Q: The target is the naphthalene 1,2-dioxygenase system ferredoxin subunit from Pirellulaceae.

Target sequence: MPNWIDVAAEADCQLGQALEVVAAKRMVAVYHTEEGYFATDGMCAHQGGPVGQGELCGNIVTCPWHGWQYDVTSGKHLLSSIHLDCYPVKVEDGRIWVDIPSDDEG

Starting antibody Fv: VH: EVQLVQSGAEVKKPGESLRISCKGSGYTFTDYYIEWVRQMPGKGLEWMGDIFPGDSDTNYSPSFQGHVTISADKSISTAYLQWSSLKASDTAMYYCARHNGVGRYGFAYWGQGTLVTVSS VL: DIVMTQTPLSLPVTPGEPASISCKSSQSLSFSRSGISFLTWYLQKPGQSPQLLIYWGSLRASGVPDRFSGSGSGTDFTLKISRVEAEDVGVYYCQNLFQLPLTFGQGTKLEIK

Folding the sequences together gives this model.
């Protein structure tokens, strides 16, 4: 079942920006690209770096700690088979909503 | 379901080598750090170090750097903690653990522990 | 290394009464942007592996009763049990998850008096 959570104002994530939010007991990164809004896990697979604080260029976010790059539309790391989970996003009435499975953190 | 299963208890003499294991199941082993924690008899928890099996990134607490070796064999989803020469002070319970999610979500999954006894 | 200091180290309580445990870190456990503190609480019941209670200072792990709550930020953190039950006996640890090494506090032994 969907679990839509209001995570931010639309104004907080301008075109070309990544945004770090906490929702459903998880850190989530939200991205505003020319293709729309996307969301992934907010921590890099490598040492937990904060990908939502990273630089977004097109659909590619760069984690600020070790420079790992992910395609935000798929969550895929560009140079390996590692990926971040992705979450559906919608924008309604000036708010950004993310569909995050409730409860289980494992 | 996520499970971490450790190798059995060990009784050793000082100077002997030892490798204990932690086998992960129910998740993609290469996507999560395996953490190692020592608990000496009657004492608290001590973080020893960890490994990310996906690329073998390995970190040690300064207190354990050079004393133990942490490794993993991703083909069998197993992490290892290893001593080349045990000391009596290595007598302790050793746990492996994994975070609740990708990143630093707290150690939600713990192995059952491996008791290592080193006596002269 | 971030030093984690717990008080008290021993905590005898009467069943049904509240309990409170303090954990102080030698430096802030927050990136400041999100306001999240990377502070974790565990309970180790006698003879068992530790179990995760609270992460990021205040979020309860799955299956943890709501009588457990975490609060605090920066360097000062508190774990509270609103009504202690017999099954809550054990040693409580806080842990820094902000930066390596991922240091634990000394532990607080909670006992029924």
């Amino acid at each position: 079942m969907p679990n839509w959570i209001d995570v931010a104002a639309e104004a907080d994530c301008q075109l070309g920006q990544a945004l770090e939010v906490v929702a459903a007991k998880r850190m989530v990164a939200v991205y505003h690209t020319e293709e729309g809004y996307f969301a992934t896990d907010g921590m890099c697979a490598h040492q937990g770096g904060p990908v939502g604080q990273g630089e977004l260029c097109g659909n590619i976010v760069t984690c600020p700690w070790h420079g790992w790059q992910y395609d935000v539309t798929s969550g895929k790391h560009l140079l390996s088979s590692i990926h971040l989970d992705c979450y559906p996003v919608k924008v309604e009435d000036g708010r950004i909503w993310v569909d995050i499975p409730s409860d289980d953190e494992g | 379901e996520v499970q971490l299963v450790q190798s059995g208890a060990e009784v050793k003499k000082p100077g002997e080598s030892l490798r204990i294991s932690c086998k992960g199941s129910g998740y993609t082993f290469t996507d999560y750090y395996i953490e190692w924690v020592r608990q000496m008899p009657g004492k608290g928890l001590e973080w020893m170090g960890d490994i990310f099996p996906g690329d073998s990134d390995t970190n040690y607490s300064p207190s354990f750097q050079g004393h133990v070796t942490i490794s993993a064999d991703k083909s069998i989803s197993t992490a290892y903690l290893q001593w080349s020469s045990l000391k009596a002070s290595d007598t302790a319970m050793y746990y492996c653990a994994r975070h609740n999610g990708v990143g630093r979500y707290g150690f939600a999954y713990w192995g059952q522990g491996t008791l290592v006894t080193v006596s002269s | 290394d971030i030093v984690m200091t717990q008080t008290p180290l021993s905590l005898p309580v009467t069943p049904g009464e509240p309990a409170s445990i303090s954990c102080k870190s030698s430096q802030s456990l927050s990136f400041s942007r999100s306001g999240i503190s990377f502070l974790t609480w565990y309970l180790q019941k006698p003879g068992q592996s530790p179990q995760l209670l609270i992460y990021w200072g205040s979020l309860r792990a799955s299956g943890v009763p709501d009588r457990f709550s975490g609060s605090g930020s920066g360097t000062d953190f508190t774990l509270k049990i609103s009504r202690v039950e017999a099954e809550d006996v054990g040693v409580y640890y806080c842990q820094n998850l902000f930066q390596l090494p991922l240091t634990f506090g000394q532990g607080t032994k909670l006992e029924i008096k």

A: Every structure and effect here is computed, with the effects coming from comparisons of predicted interfaces rather than from measurement.

Q: Numbering each chain sequentially, what do light R33G and L59P do in the first round?

A: Neither original residue has reliable contacts, because the starting design's placement is uncertain. The pair is predicted to bind worse. Placement stays uncertain, so contacts offer no explanation, and the start remains the running best.

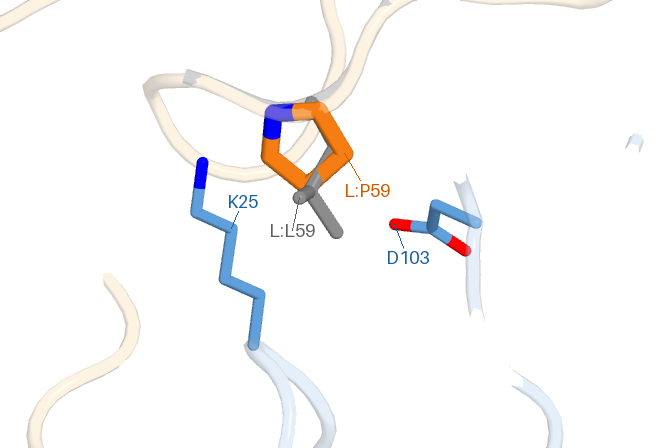
Light L59P near target K25 and D103, with the old binder laid onto the new pose; close-ups show old side chains gray, new ones orange and target residues blue. The close-ups each come from a single predicted structure, whose polar contacts are dashed; a bond that most other predictions lack is treated as absent in the text.

Q: And light R33S alone?

A: From the same unsettled start, predicted binding is weaker. No dependable pose emerges to say why, and the arginine stays.

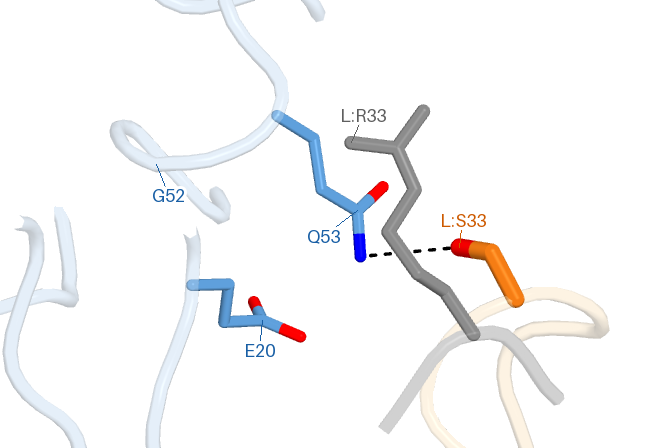
Light R33S with target E20, G52 and Q53.

Q: What about heavy Y33E with N100F?

A: These CDR-H1 and CDR-H3 positions have no trustworthy contacts beforehand. The variant is expected to be a stronger binder and becomes the running best. A pose now emerges, with heavy E33 resting against target Q47 and hydrogen bonding to it, backbone included. Heavy F100 makes no consistent contact. The glutamate may supply an anchor, but the phenylalanine could help by shaping its loop.

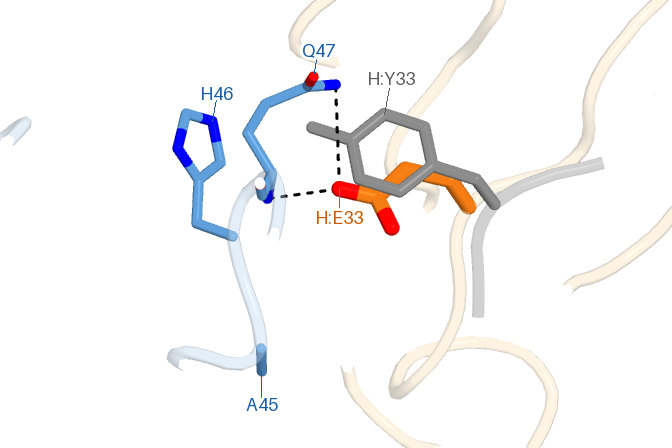
Heavy Y33E with target A45, H46 and Q47.

Q: What happens with heavy R104Y?

A: The arginine hydrogen bonds to target Q47, including its backbone, and lies against target W65. The substitution is predicted to bind far more weakly and is dropped. The pose becomes unreliable, probably because a rigid ring cannot reproduce arginine's reach and multiple hydrogen bond donors.

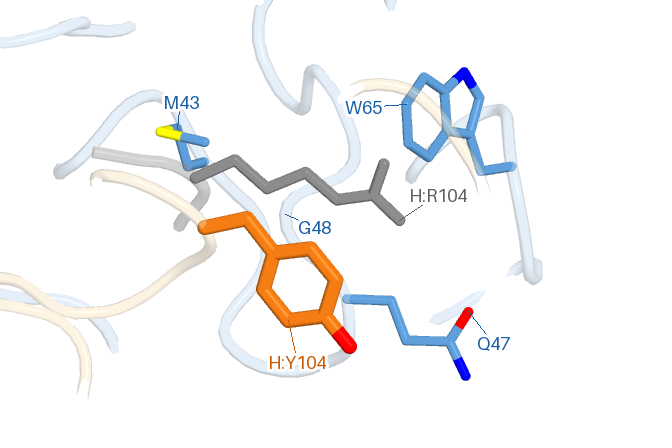
Heavy R104Y with target M43, Q47, G48 and W65.

Q: And heavy G103M with light R60W?

A: Heavy G103 grazes target M43 and G48, while the backbone of light R60 hydrogen bonds to target K25. The predicted effect is strongly negative, so neither is kept. No clear pose survives. Methionine may crowd a close approach, though the tryptophan could also be responsible.

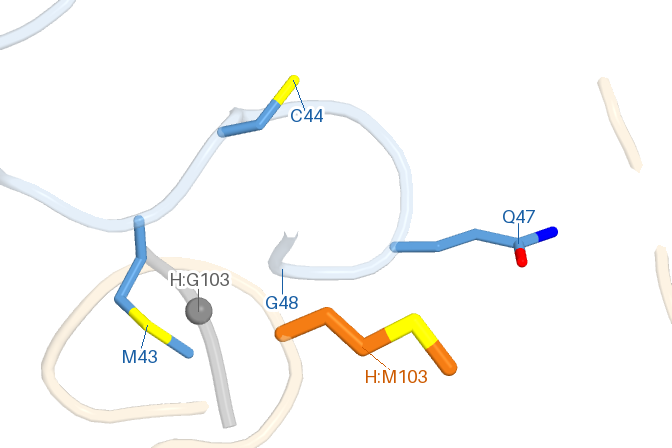
Heavy G103M with target M43, C44, Q47 and G48.

Q: How about heavy G103V with light L59M?

A: The glycine is the same, and light L59 leans on target K25. Predicted binding is much weaker, the placement turns uncertain, and both are discarded. The two glycine replacements suggest little room there, although neither is isolated.

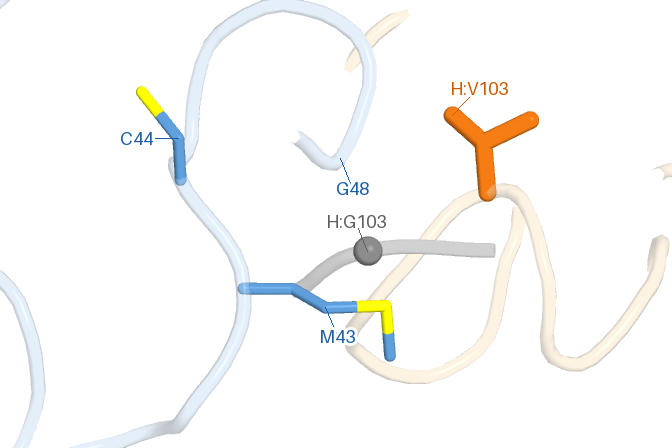
Heavy G103V, laid onto the earlier design's pose, with target M43, C44 and G48.

Q: What if heavy R104Y accompanies light R60D?

A: These arginines contact target Q47 and W65, and target K25, respectively. This is expected to be a much weaker binder and is set aside. The pose is lost again. Heavy R104Y does that alone, so little can be inferred about the aspartate.

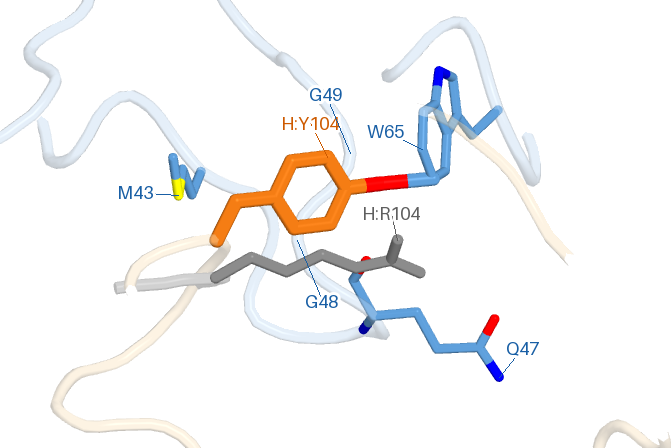
Heavy R104Y with target M43, Q47, G48, G49 and W65.

Q: What does heavy D31K do?

A: This CDR-H1 aspartate only brushes target A45 and I82. The variant is predicted to bind more tightly and becomes the running best. The lysine hydrogen bonds to the backbone of target H83 and forms a salt bridge with target D85. Its length and positive charge appear to suit an acidic spot that aspartate cannot exploit.

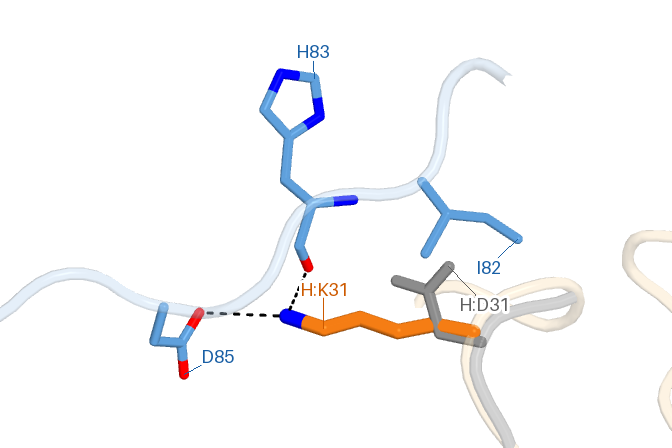
Heavy D31K with target I82, H83 and D85.

Q: And heavy G101R with light L59F?

A: The glycine has no lasting contact, and the leucine sits against target K25. The predicted effect is positive, and both join the running best. Light F59 keeps the K25 contact, while heavy R101 lies against target R26 despite their like charges. Elsewhere, heavy D55 gains a hydrogen bond to target H46, and light I36 meets target M27. Broader contact may outweigh the repulsion, but neither substitution can be credited separately.

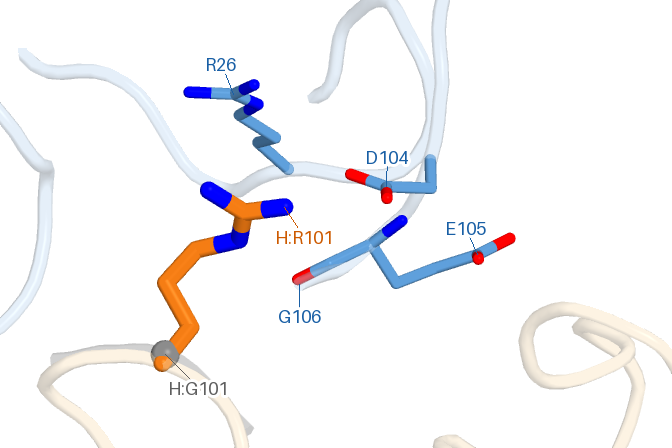
Heavy G101R with target R26, D104, E105 and G106.

Q: What about heavy Y109D with light S62T?

A: Heavy Y109 has no regular target contact, and light S62 skims target D104 and E105. The pair is predicted to bind far worse and is dropped. The pose becomes doubtful, which such sparse contacts do not explain. The tyrosine may support CDR-H3 from within the antibody.

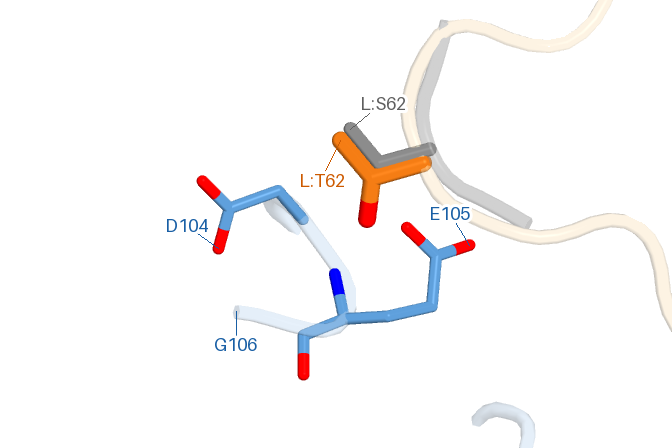
Light S62T, laid onto the earlier design's pose, with target D104, E105 and G106.

Q: And heavy K31D with light S34V?

A: The lysine engages target H83 and D85, while the serine lightly meets target E20 and M27. Predicted binding is weaker, so the running best stands. Light V34 settles against target E20 and V22, and heavy R101 gains salt bridges to target D41 and D85 and a hydrogen bond to target Y87. However, the lysine's bonds disappear, as does the one from heavy D55 to target H46. The reversal probably costs more than the gains repay, consistent with heavy D31K alone.

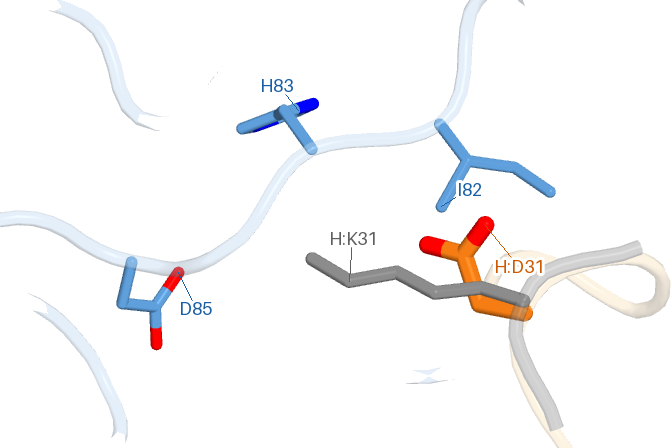
Heavy K31D with target I82, H83 and D85.

Q: What comes of heavy R101H with Y105V?

A: Both original residues lie against target R26. The tyrosine also covers target M43 and hydrogen bonds to the backbone of target M27. The predicted effect is sharply negative, and neither is retained. No reliable pose remains, perhaps because two shorter side chains leave this patch uncovered.

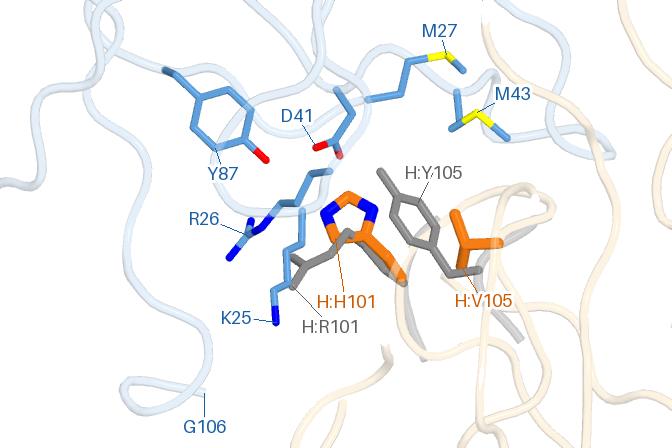
Heavy R101H and Y105V with target K25, R26, M27, D41, M43, Y87 and G106.

Q: How do light S62E and L100I fare?

A: The serine skims target D104 and E105, and the leucine grazes target Q47. Predicted binding is essentially unchanged, and the running best stays. Light E62 brushes target D103 and D104, and light I100 still grazes Q47, although heavy R104 loses a hydrogen bond to that glutamine. Both positions seem peripheral.

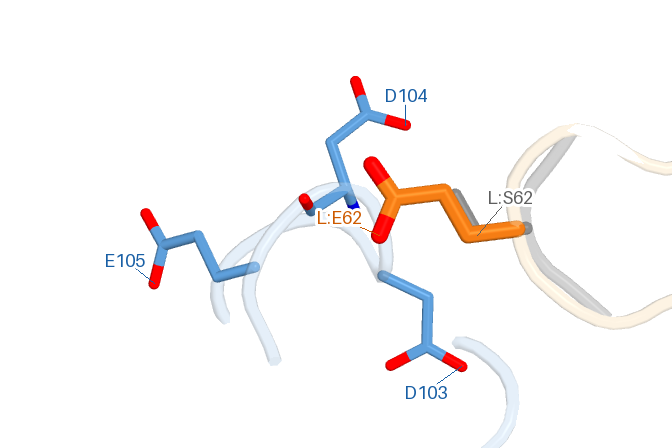
Light S62E with target D103, D104 and E105.

Q: And heavy E33L with F52Y?

A: The glutamate hydrogen bonds to target Q47, and the phenylalanine nestles among target A45, H46, W68 and I82. The variant is predicted to bind worse and is not kept. Tyrosine preserves those ring contacts, but leucine touches Q47 without hydrogen bonding. Heavy D50 and R104 each lose a bond to Q47 too, while heavy N59 gains one and light S62 meets target E105. The thinner polar network is the likelier cause.

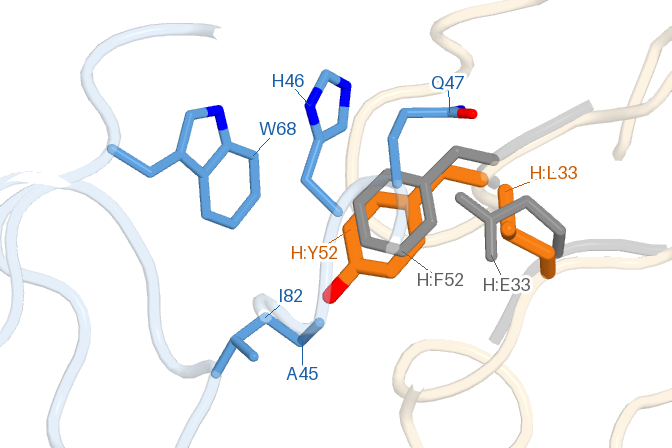
Heavy F52Y and E33L with target A45, H46, Q47, W68 and I82.

Q: What about heavy Y105F with light F98K?

A: The tyrosine contacts target R26 and M43 and bonds to the M27 backbone, while light F98 just reaches target W65. This is expected to be a far weaker binder and is discarded. Heavy F105 keeps the packing but loses the hydrogen bond, and light K98 still just reaches W65. Light F31 gains contact with target M27, but heavy D55 loses its bond to target H46, and light Y55 its packing against target K25. The missing hydroxyl may matter, though the new lysine could also unsettle the loops.

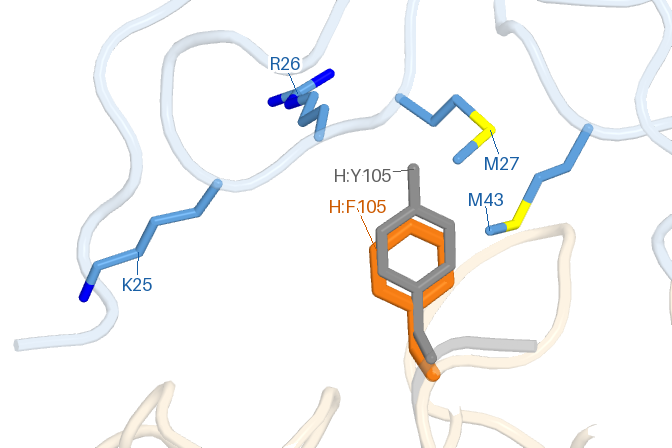
Heavy Y105F with target K25, R26, M27 and M43.

Q: And heavy R104L with light S34A?

A: The arginine engages target Q47 and W65, and the serine brushes target E20 and M27. The pair is predicted to bind more weakly and is dropped. Heavy L104 lies against target M43 and G48, and light A34 grazes target E20 and V22. The arginine's hydrogen bonds vanish, along with those from heavy D50 to Q47 and heavy D55 to target H46. As with tyrosine here, packing apparently cannot replace arginine's polar contacts.

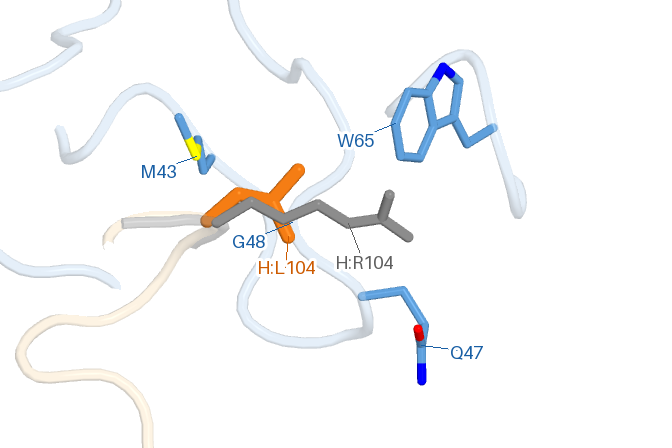
Heavy R104L with target M43, Q47, G48 and W65.

Q: Which design is best overall?

A: The one carrying heavy D31K, Y33E, N100F and G101R, plus light L59F. It is predicted to bind far better than the start, with moderate confidence in its modelled interface.

Final sequence: VH: EVQLVQSGAEVKKPGESLRISCKGSGYTFTKYEIEWVRQMPGKGLEWMGDIFPGDSDTNYSPSFQGHVTISADKSISTAYLQWSSLKASDTAMYYCARHFRVGRYGFAYWGQGTLVTVSS VL: DIVMTQTPLSLPVTPGEPASISCKSSQSLSFSRSGISFLTWYLQKPGQSPQLLIYWGSFRASGVPDRFSGSGSGTDFTLKISRVEAEDVGVYYCQNLFQLPLTFGQGTKLEIK

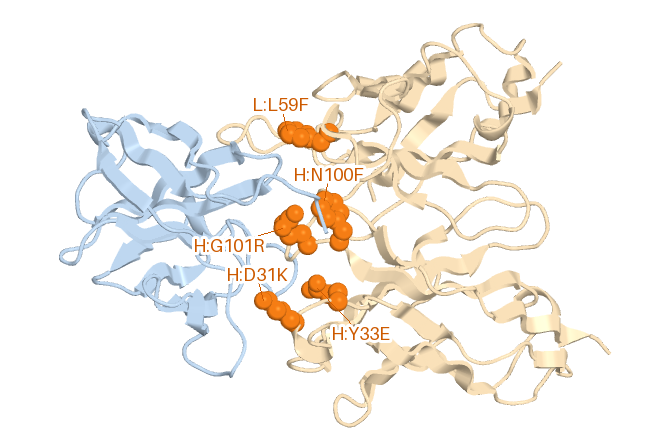
The final complex, with the target pale blue, the binder pale orange and side chains that differ from the start as orange spheres.

Q: What does this target want from a binder?

A: The predictions favor a polar network around target H46 and Q47. Heavy E33, D50 and R104 hydrogen bond to Q47, and heavy D55 and D57 to H46, with the ring of heavy F52 alongside. They also favor a long, positive side chain at heavy 31, reaching target H83 and D85.

Aromatic residues cover the patch formed by target K25, R26, M27 and M43: heavy Y105, which adds a hydrogen bond, and light F38, Y55, W56 and F59.

The clearest things to avoid are tyrosine at heavy 104 and aspartate at heavy 31. With less certainty, since these substitutions come in pairs, the predictions also favor keeping heavy G103 small, retaining the tyrosines at heavy 105 and 109, and avoiding leucine in place of the hydrogen bonding side chains around target Q47.